# A minibinder on the helix and strand surface of choline dehydrogenase

The binder covered a surface formed by a helix, a neighboring strand and nearby loops on choline dehydrogenase from Pseudomonadota (the sequence may be a single domain). All structures and outcomes here were computed, and none was confirmed by experiment.

Target: MRCMGMKWIPLAALLLSGCAVPVASPSPVASCPVGDPAVTAQLLFGRSIKGGGRVSDAAWRDFLARSVTPRFPDGLTVLNGYGQWRENGTDRVVREDSTLVEIVTDGTPETLAKLQAIRDAYRTAFQQDSVGLVLNESCASF

Starting binder, 63 residues: QQSQVILSDDDERFKALIKLMMEYEKNKGNKEKREEIKKQMEELVKDNPALMAQFQMFMRRQQ

The two are predicted to dock like this:
């Protein structure tokens, strides 16, 4: 069953992969021994649609071209994969095709706003409950 | 490495946090205003570990 009614997928399914405890100590990443300080963003797009069906490759490429590329024209990486998580309150594992977009960013509020706009656009276009967003401090060299 | 997933239920709070971060940057040099905005951000994120992590990352980058 590809679509698990994303509207009612418990927050715990999203939290299990990224429930963060605030880090008490300063990150050494802000002072990079190699490369420059960056924030690596990962956008996690489920390819199952509520009520059945899925986001086709053609629809995905159109979304990427219209909504993602214009906001991050300097570069991004697209990985197609397979997501799974534990359904909230059960031992059941839910699986679906997924697409990950990885973007090395400057981590500014303007960049965060662009990431959020992409999430909003995908949810509206394909009636999704959520789009995952993982943000990590990093050192990047190009 | 701790991964932070920003949940759909938190989208409005995340948008509000981003707006406060922008206001914080706009008020560089105004210590009283920045302290007020920081308190607003702290209140916004206090019950959400992922948003708390984003707030802490932002503040570290301001130093």
């Amino acid at each position: 069953m590809r679509c698990m009614g994303m509207k009612w997928i418990p927050l715990a399914a999203l939290l299990l992969s990224g429930c963060a405890v605030p880090v008490a100590s300063p990150s050494p990443v802000a002072s990079c021994p190699v490369g420059d300080p960056a924030v690596t963003a990962q956008l996690l797009f489920g390819r199952s649609i509520k009520g059945g069906g899925r986001v086709s490759d053609a629809a995905w490429r159109d979304f990427l071209a219209r909504s993602v590329t214009p906001r991050f024209p300097d570069g991004l990486t697209v990985l197609n994969g397979y997501g799974q998580w534990r359904e909230n309150g059960t031992d059941r594992v839910v699986r679906e095709d997924s697409t990950l977009v990885e973007i090395v960013t400057d981590g500014t509020p303007e960049t965060l706003a662009k990431l959020q706009a992409i999430r909003d656009a995908y949810r509206t276009a394909f009636q999704q409950d959520s789009v995952g967003l993982v943000l990590n401090e990093s050192c990047a060299s190009f | 490495q701790q991964s932070q997933v920003i949940l759909s239920d938190d989208d409005e709070r995340f948008k509000a946090l981003i707006k406060l971060m922008m206001e914080y940057e706009k008020n560089k040099g105004n210590k009283e205003k920045r302290e007020e905005i920081k308190k607003q951000m702290e209140e916004l994120v206090k019950d959400n570990p992922a948003l708390m992590a984003q707030f802490q990352m932002f503040m570290r980058r301001q130093q």

The binder's first helix lay along the target helix from P109 to R123, while its third helix reached target V39, D106, L135 and E137. Each design was built on and compared with the best so far, called the template.

## The N-terminal segment and the helical contacts

Design 1, Q4->M/I6->L, replaced two binder residues with no steady target contact. The score hardly moved. The pose shifted and M4 packed on target V134, but that added hydrophobic contact earned nothing overall.

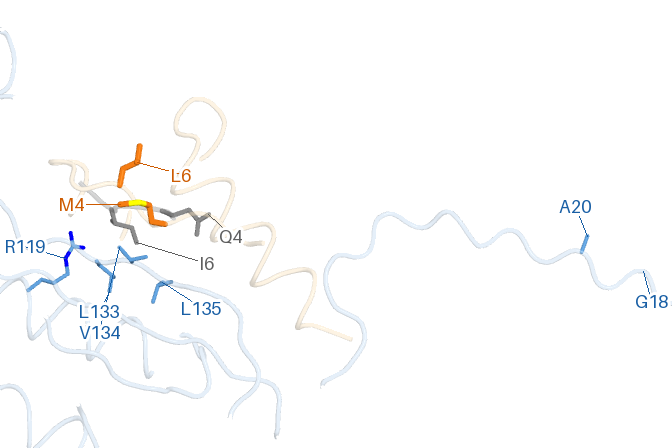
Q4->M/I6->L near target L133, V134 and L135, with old side chains gray, new ones orange and target residues blue. Each close-up shows one of several predicted models, with close polar atoms joined by dashes; some don't hold up in repeat predictions, and the text doesn't count them.

Design 2, L7->N/Q56->P, also changed uninvolved positions, in the binder's short strand and third helix. It was an equivalent predicted binder. In a shifted pose, N7 grazed target R119 and S130, while P56 made no steady contact.

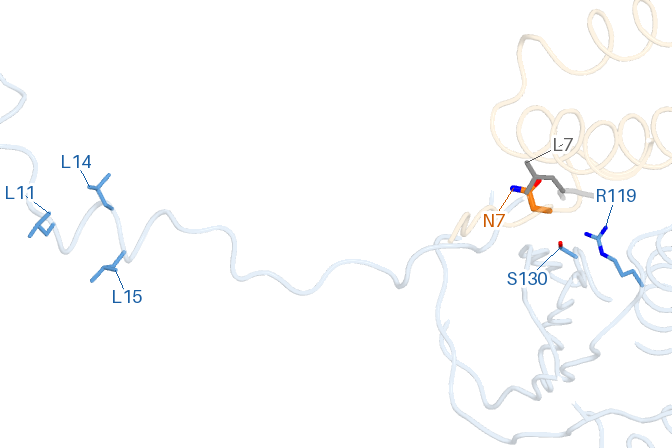
L7->N near target R119 and S130.

Design 3, Q2->L/I18->W, altered a free loop residue and an isoleucine packed on target L112 and A113. It was a far poorer predicted binder, with no reliable pose. Tryptophan was probably too bulky to fit against the target helix, although it was not tested alone.

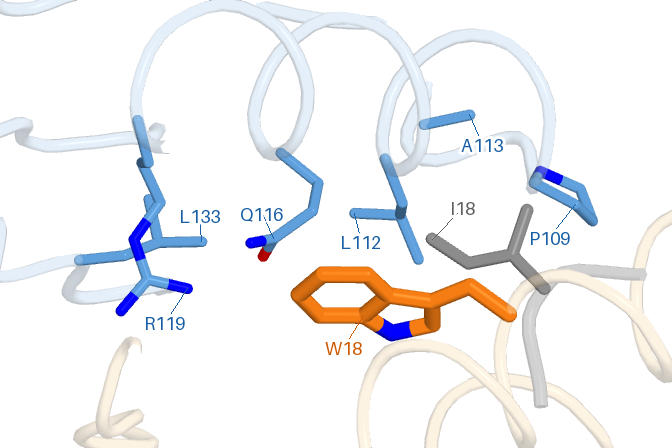
I18->W beside target P109, L112, A113 and Q116.

In design 4, Q4->I/V5->Q, neither original residue touched the target steadily. The effect was computed to be neutral. The binder moved, I4 formed a backbone hydrogen bond with target L135, and Q5 brushed L133.

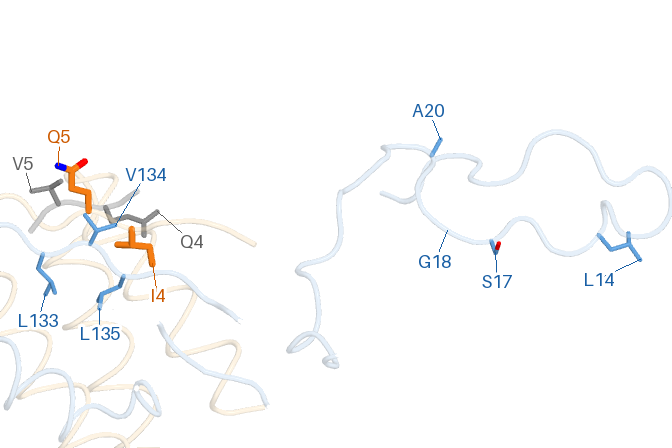
Q4->I/V5->Q beside target L133, V134 and L135.

Design 5, L7->K/R61->Q, changed the unengaged leucine and an arginine that hydrogen-bonded to the backbone of target D106. Predicted stability was about the same. Q61 only skimmed D106 and G107, and K7 skimmed R119. The shifted pose paired binder Q4 with the L135 backbone, possibly offsetting the lost bond.

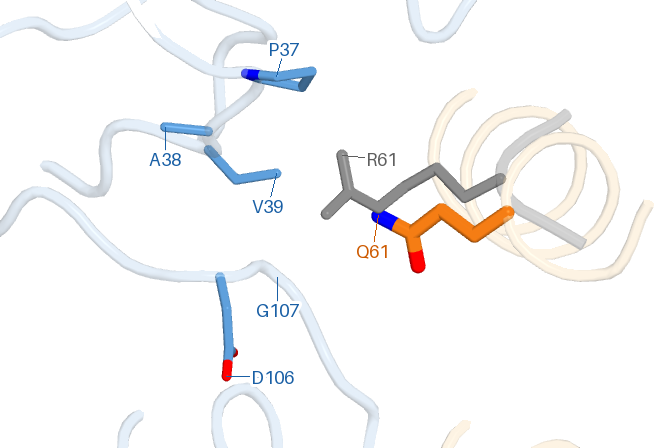
R61->Q near target D106 and G107.

Design 6, I6->L/M22->L, involved a noncontacting strand residue and a methionine resting on target P109 and E110. It tied with the template. Despite a pose shift, L22 kept the same partners, suggesting that either hydrophobic side chain could cover this spot.

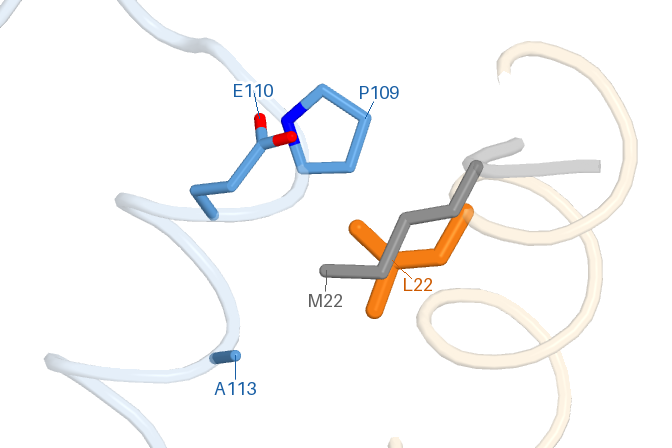
M22->L against target P109, E110 and A113.

## Around target L135 and E137

Design 7, V5->I/Q54->L, replaced a valine with no steady contact and a glutamine lying on target L135. It was a better predicted binder and became the template. In the new pose, I5 formed a backbone hydrogen bond with L135, and L54 packed on target L112. Binder Q4 settled on V134 and N136, and the L7 backbone hydrogen-bonded to R119. Isoleucine suits strands and leucine suits a hydrophobic patch, so either mutation could have helped.

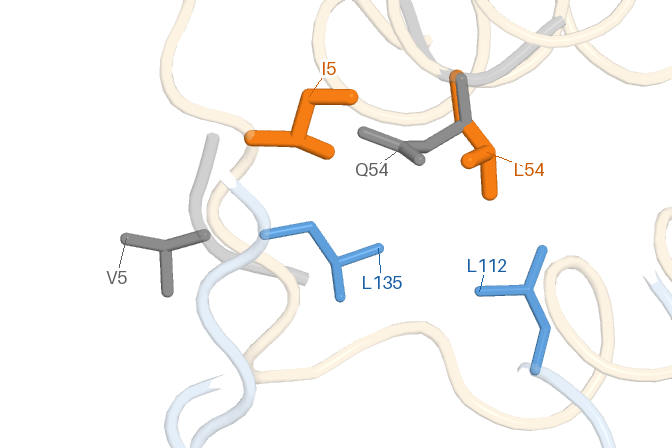
V5->I/Q54->L near target L112 and L135, with the old binder laid onto the new pose.

Design 8, Q2->P/Q4->L, changed glutamines that now packed on target E137 and on V134 and N136, respectively. The result was level by the score. P2 hardly reached E137 and L4 kept only V134, so these outer contacts seemed to matter little.

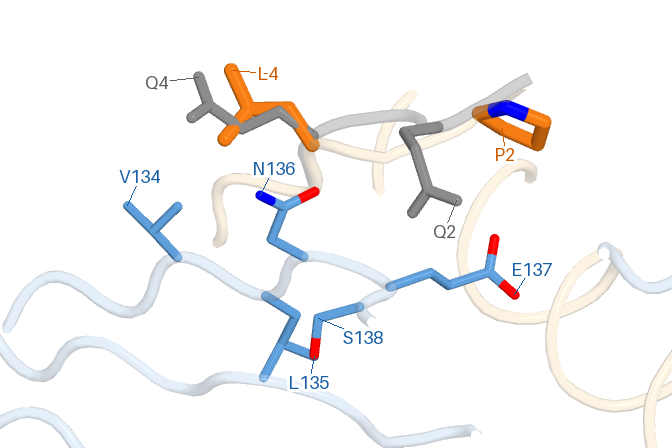
Q2->P/Q4->L along target V134 to E137.

Design 9, Q2->D/I5->T, altered the residues meeting target E137 and the L135 backbone. It was predicted to destabilize the complex. Neither replacement held a steady contact, and binder L7 lost its bond to R119. The smaller, polar threonine may have loosened the strand, or E137 may have repelled the aspartate.

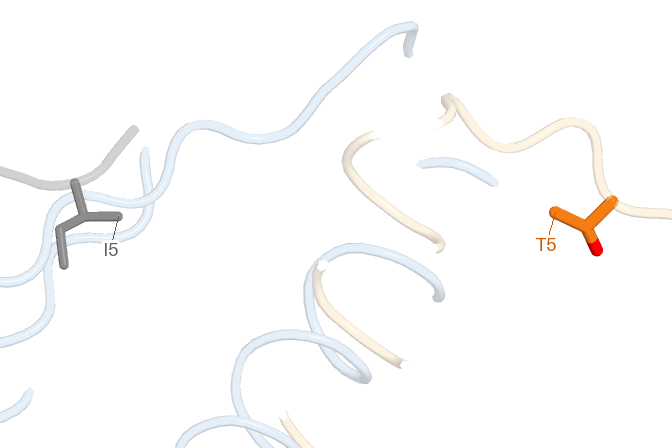
I5->T, with the old binder laid onto the new pose and no target residue close enough to draw.

## Along the target helix

Design 10, M22->G/E25->K, replaced the methionine on target P109 and E110 and a glutamate that touched P109 near the like-charged E110. The pair was computed to be unfavorable. K25 gained a salt bridge with E110, but G22 barely reached P109 and binder L54 left L112. Glycine removes packing and weakens helices, which probably outweighed the improved charge match.

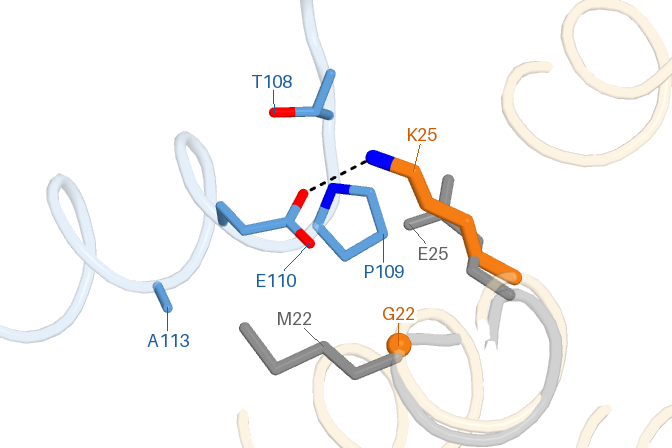
M22->G/E25->K near target P109, E110 and A113.

Design 11, S8->D/F58->Q, changed a serine grazing target R119 and S130 and a phenylalanine packed on P109. It was inferior by the score. D8 remained peripheral, while Q58 hydrogen-bonded to the G107 backbone. That bond was likely a poor trade for an aromatic ring against proline.

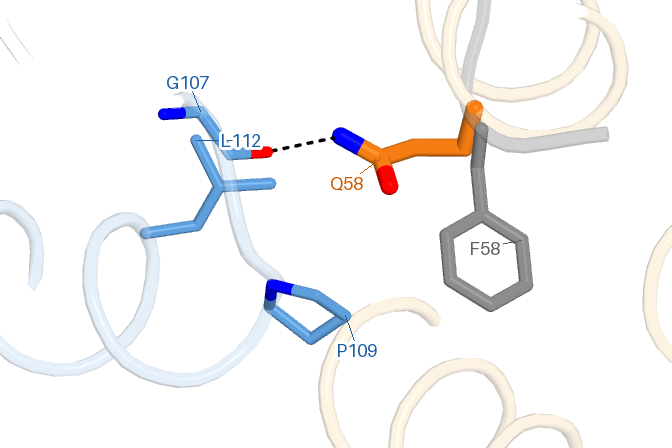
F58->Q near target G107, P109 and L112.

In design 12, K15->Q/M21->I, the lysine had packed on target Q116 and formed a salt bridge with D120, and the methionine had touched P109. Predicted binding fell sharply. Both packing contacts survived, but the salt bridge was gone. Losing that charge is a plausible cause, though β-branched isoleucine may also have fitted the helix badly.

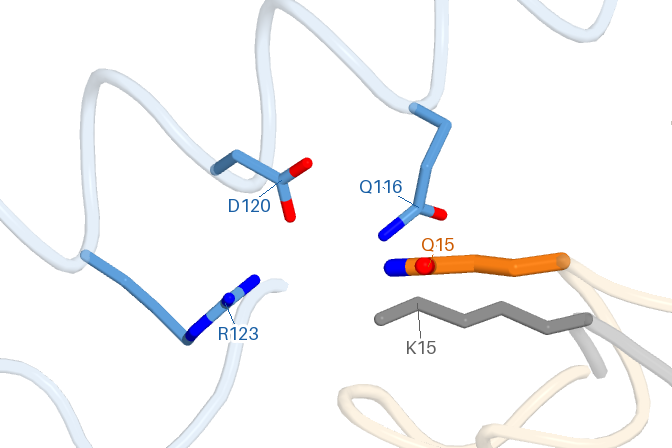
K15->Q beside target Q116, D120 and R123.

## Between target L133 and R119

Design 13, L7->I/A50->N, changed a leucine that packed on target L133 and made backbone hydrogen bonds with L133 and R119, plus a noncontacting alanine. It was superior by the score and became the template. I7 kept the same contacts and N50 made no steady ones, so the contacts do not explain the gain. Isoleucine's preference for strands is one possibility.

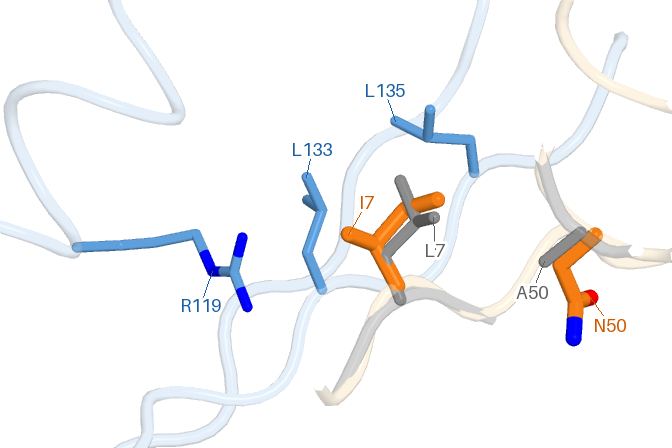
L7->I/A50->N, with target R119, L133 and L135 drawn.

Design 14, S8->M/F14->I, replaced the peripheral serine and a phenylalanine on target Q116 and L133. No clear change was predicted. M8 packed on target L44 and G132 and made a backbone hydrogen bond to S130, while I14 kept only Q116. Gains and losses may have cancelled.

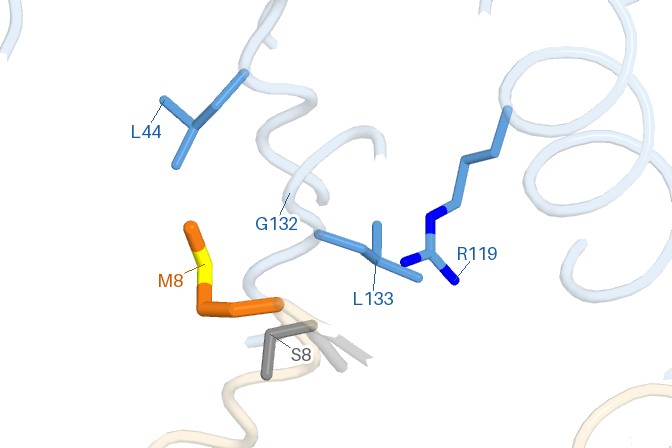
S8->M near target L44, R119, G132 and L133.

Design 15, I5->V/I7->D, changed the isoleucines that packed on and backbone-paired with target L135 and L133. It was a poorer predicted binder. Both positions lost steady contact, binder Q4 left V134 and N136, and binder D11 lost a hydrogen bond to Q116. The strand pairing apparently depended on one or both side chains.

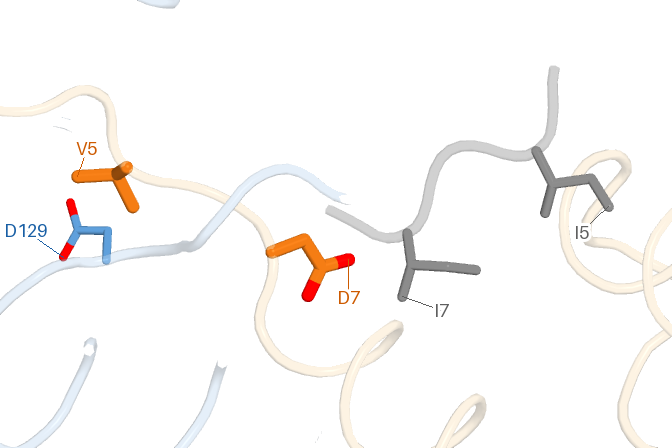
I5->V/I7->D near target D129, with the old binder laid onto the new pose.

## Charged neighbors and strand alignment

Design 16, Q2->V/K15->R, altered a glutamine brushing target N136 and E137 and the lysine on Q116 and D120. Predicted binding held steady. V2 grazed N136, and R15 kept the packing and the D120 salt bridge despite the nearby positive charge of target R123. Together with design 12, this suggested that positive charge mattered at position 15.

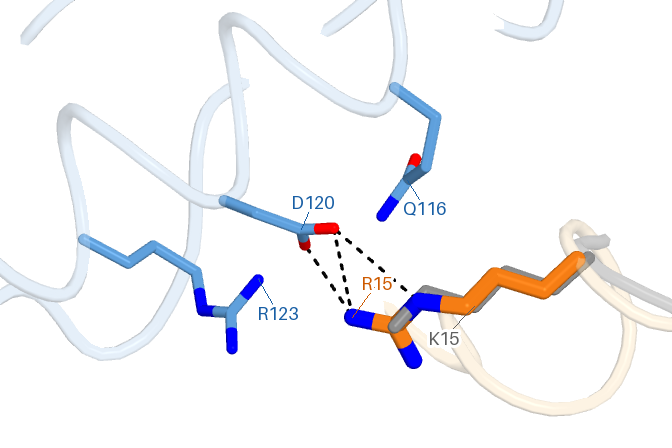
K15->R beside target Q116, D120 and R123.

Design 17, S8->I/N50->D, changed the serine at the edge of target R119 and S130 and the noncontacting asparagine. It scored on a par with the template. D50 stayed clear, but the strand slid: I8 paired with target L133, and I6 replaced I5 opposite L135. Isoleucines again filled both sites, which may explain why the new alignment served equally well.

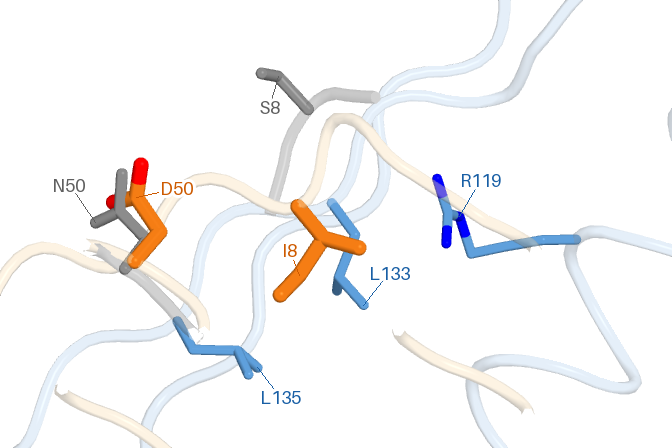
S8->I/N50->D with target R119, L133 and L135, the old binder laid onto the new pose.

Design 18, I7->D/R60->K, replaced the isoleucine engaging target L133 and R119 and an arginine salt-bridged to E137. The change was computed to be unfavorable. K60 preserved the bridge, but D7 left L133 and only brushed R119. Binder Q4 displaced I5 opposite L135, and new hydrogen bonds from Q1 and S3 did not compensate. As in design 15, aspartate seemed ill suited to a hydrophobic strand site.

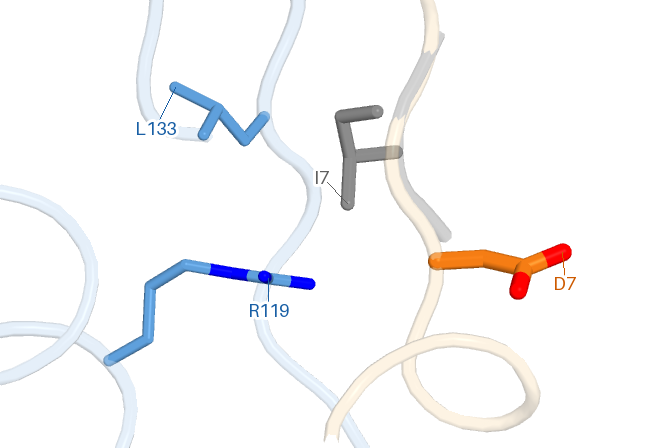
I7->D near target R119 and L133.

## The interface as a whole

The best was design 13, carrying V5->I/L7->I/A50->N/Q54->L. It was a far better predicted binder than the start, with a confidently modelled interface.

Final binder: QQSQIIISDDDERFKALIKLMMEYEKNKGNKEKREEIKKQMEELVKDNPNLMALFQMFMRRQQ

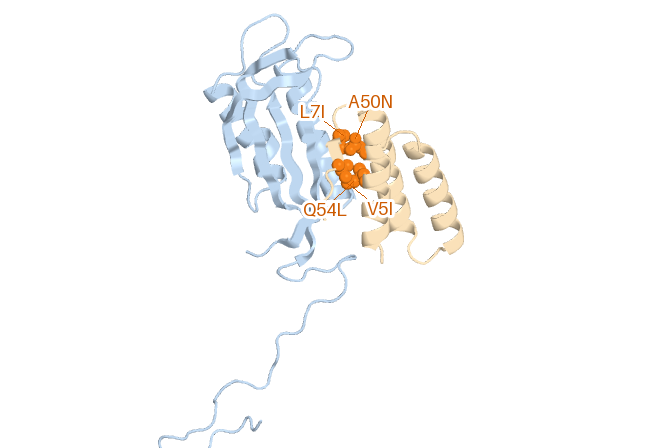
The final complex, with the target pale blue, the binder pale orange and the side chains that differ from the start as orange spheres.

The predictions favored a binder strand paired with target L133 and L135, with isoleucines at binder positions 5 and 7. Against the target helix, they favored hydrophobic side chains: I18 on L112 and A113, L54 on L112, and M21, methionine or leucine at 22, and F58 around P109. They also favored lysine or arginine at 15, facing D120. Binder D11 bridged target R119 and R123 but was never varied, while binder positions 4 and 61 tolerated changes.

Mutations were made in pairs, so individual blame remains an inference. With that caveat, the predictions argued against threonine or valine at 5 and aspartate at 7 in the paired strand, a neutral residue at 15, tryptophan at 18, isoleucine at 21, glycine at 22 and glutamine at 58.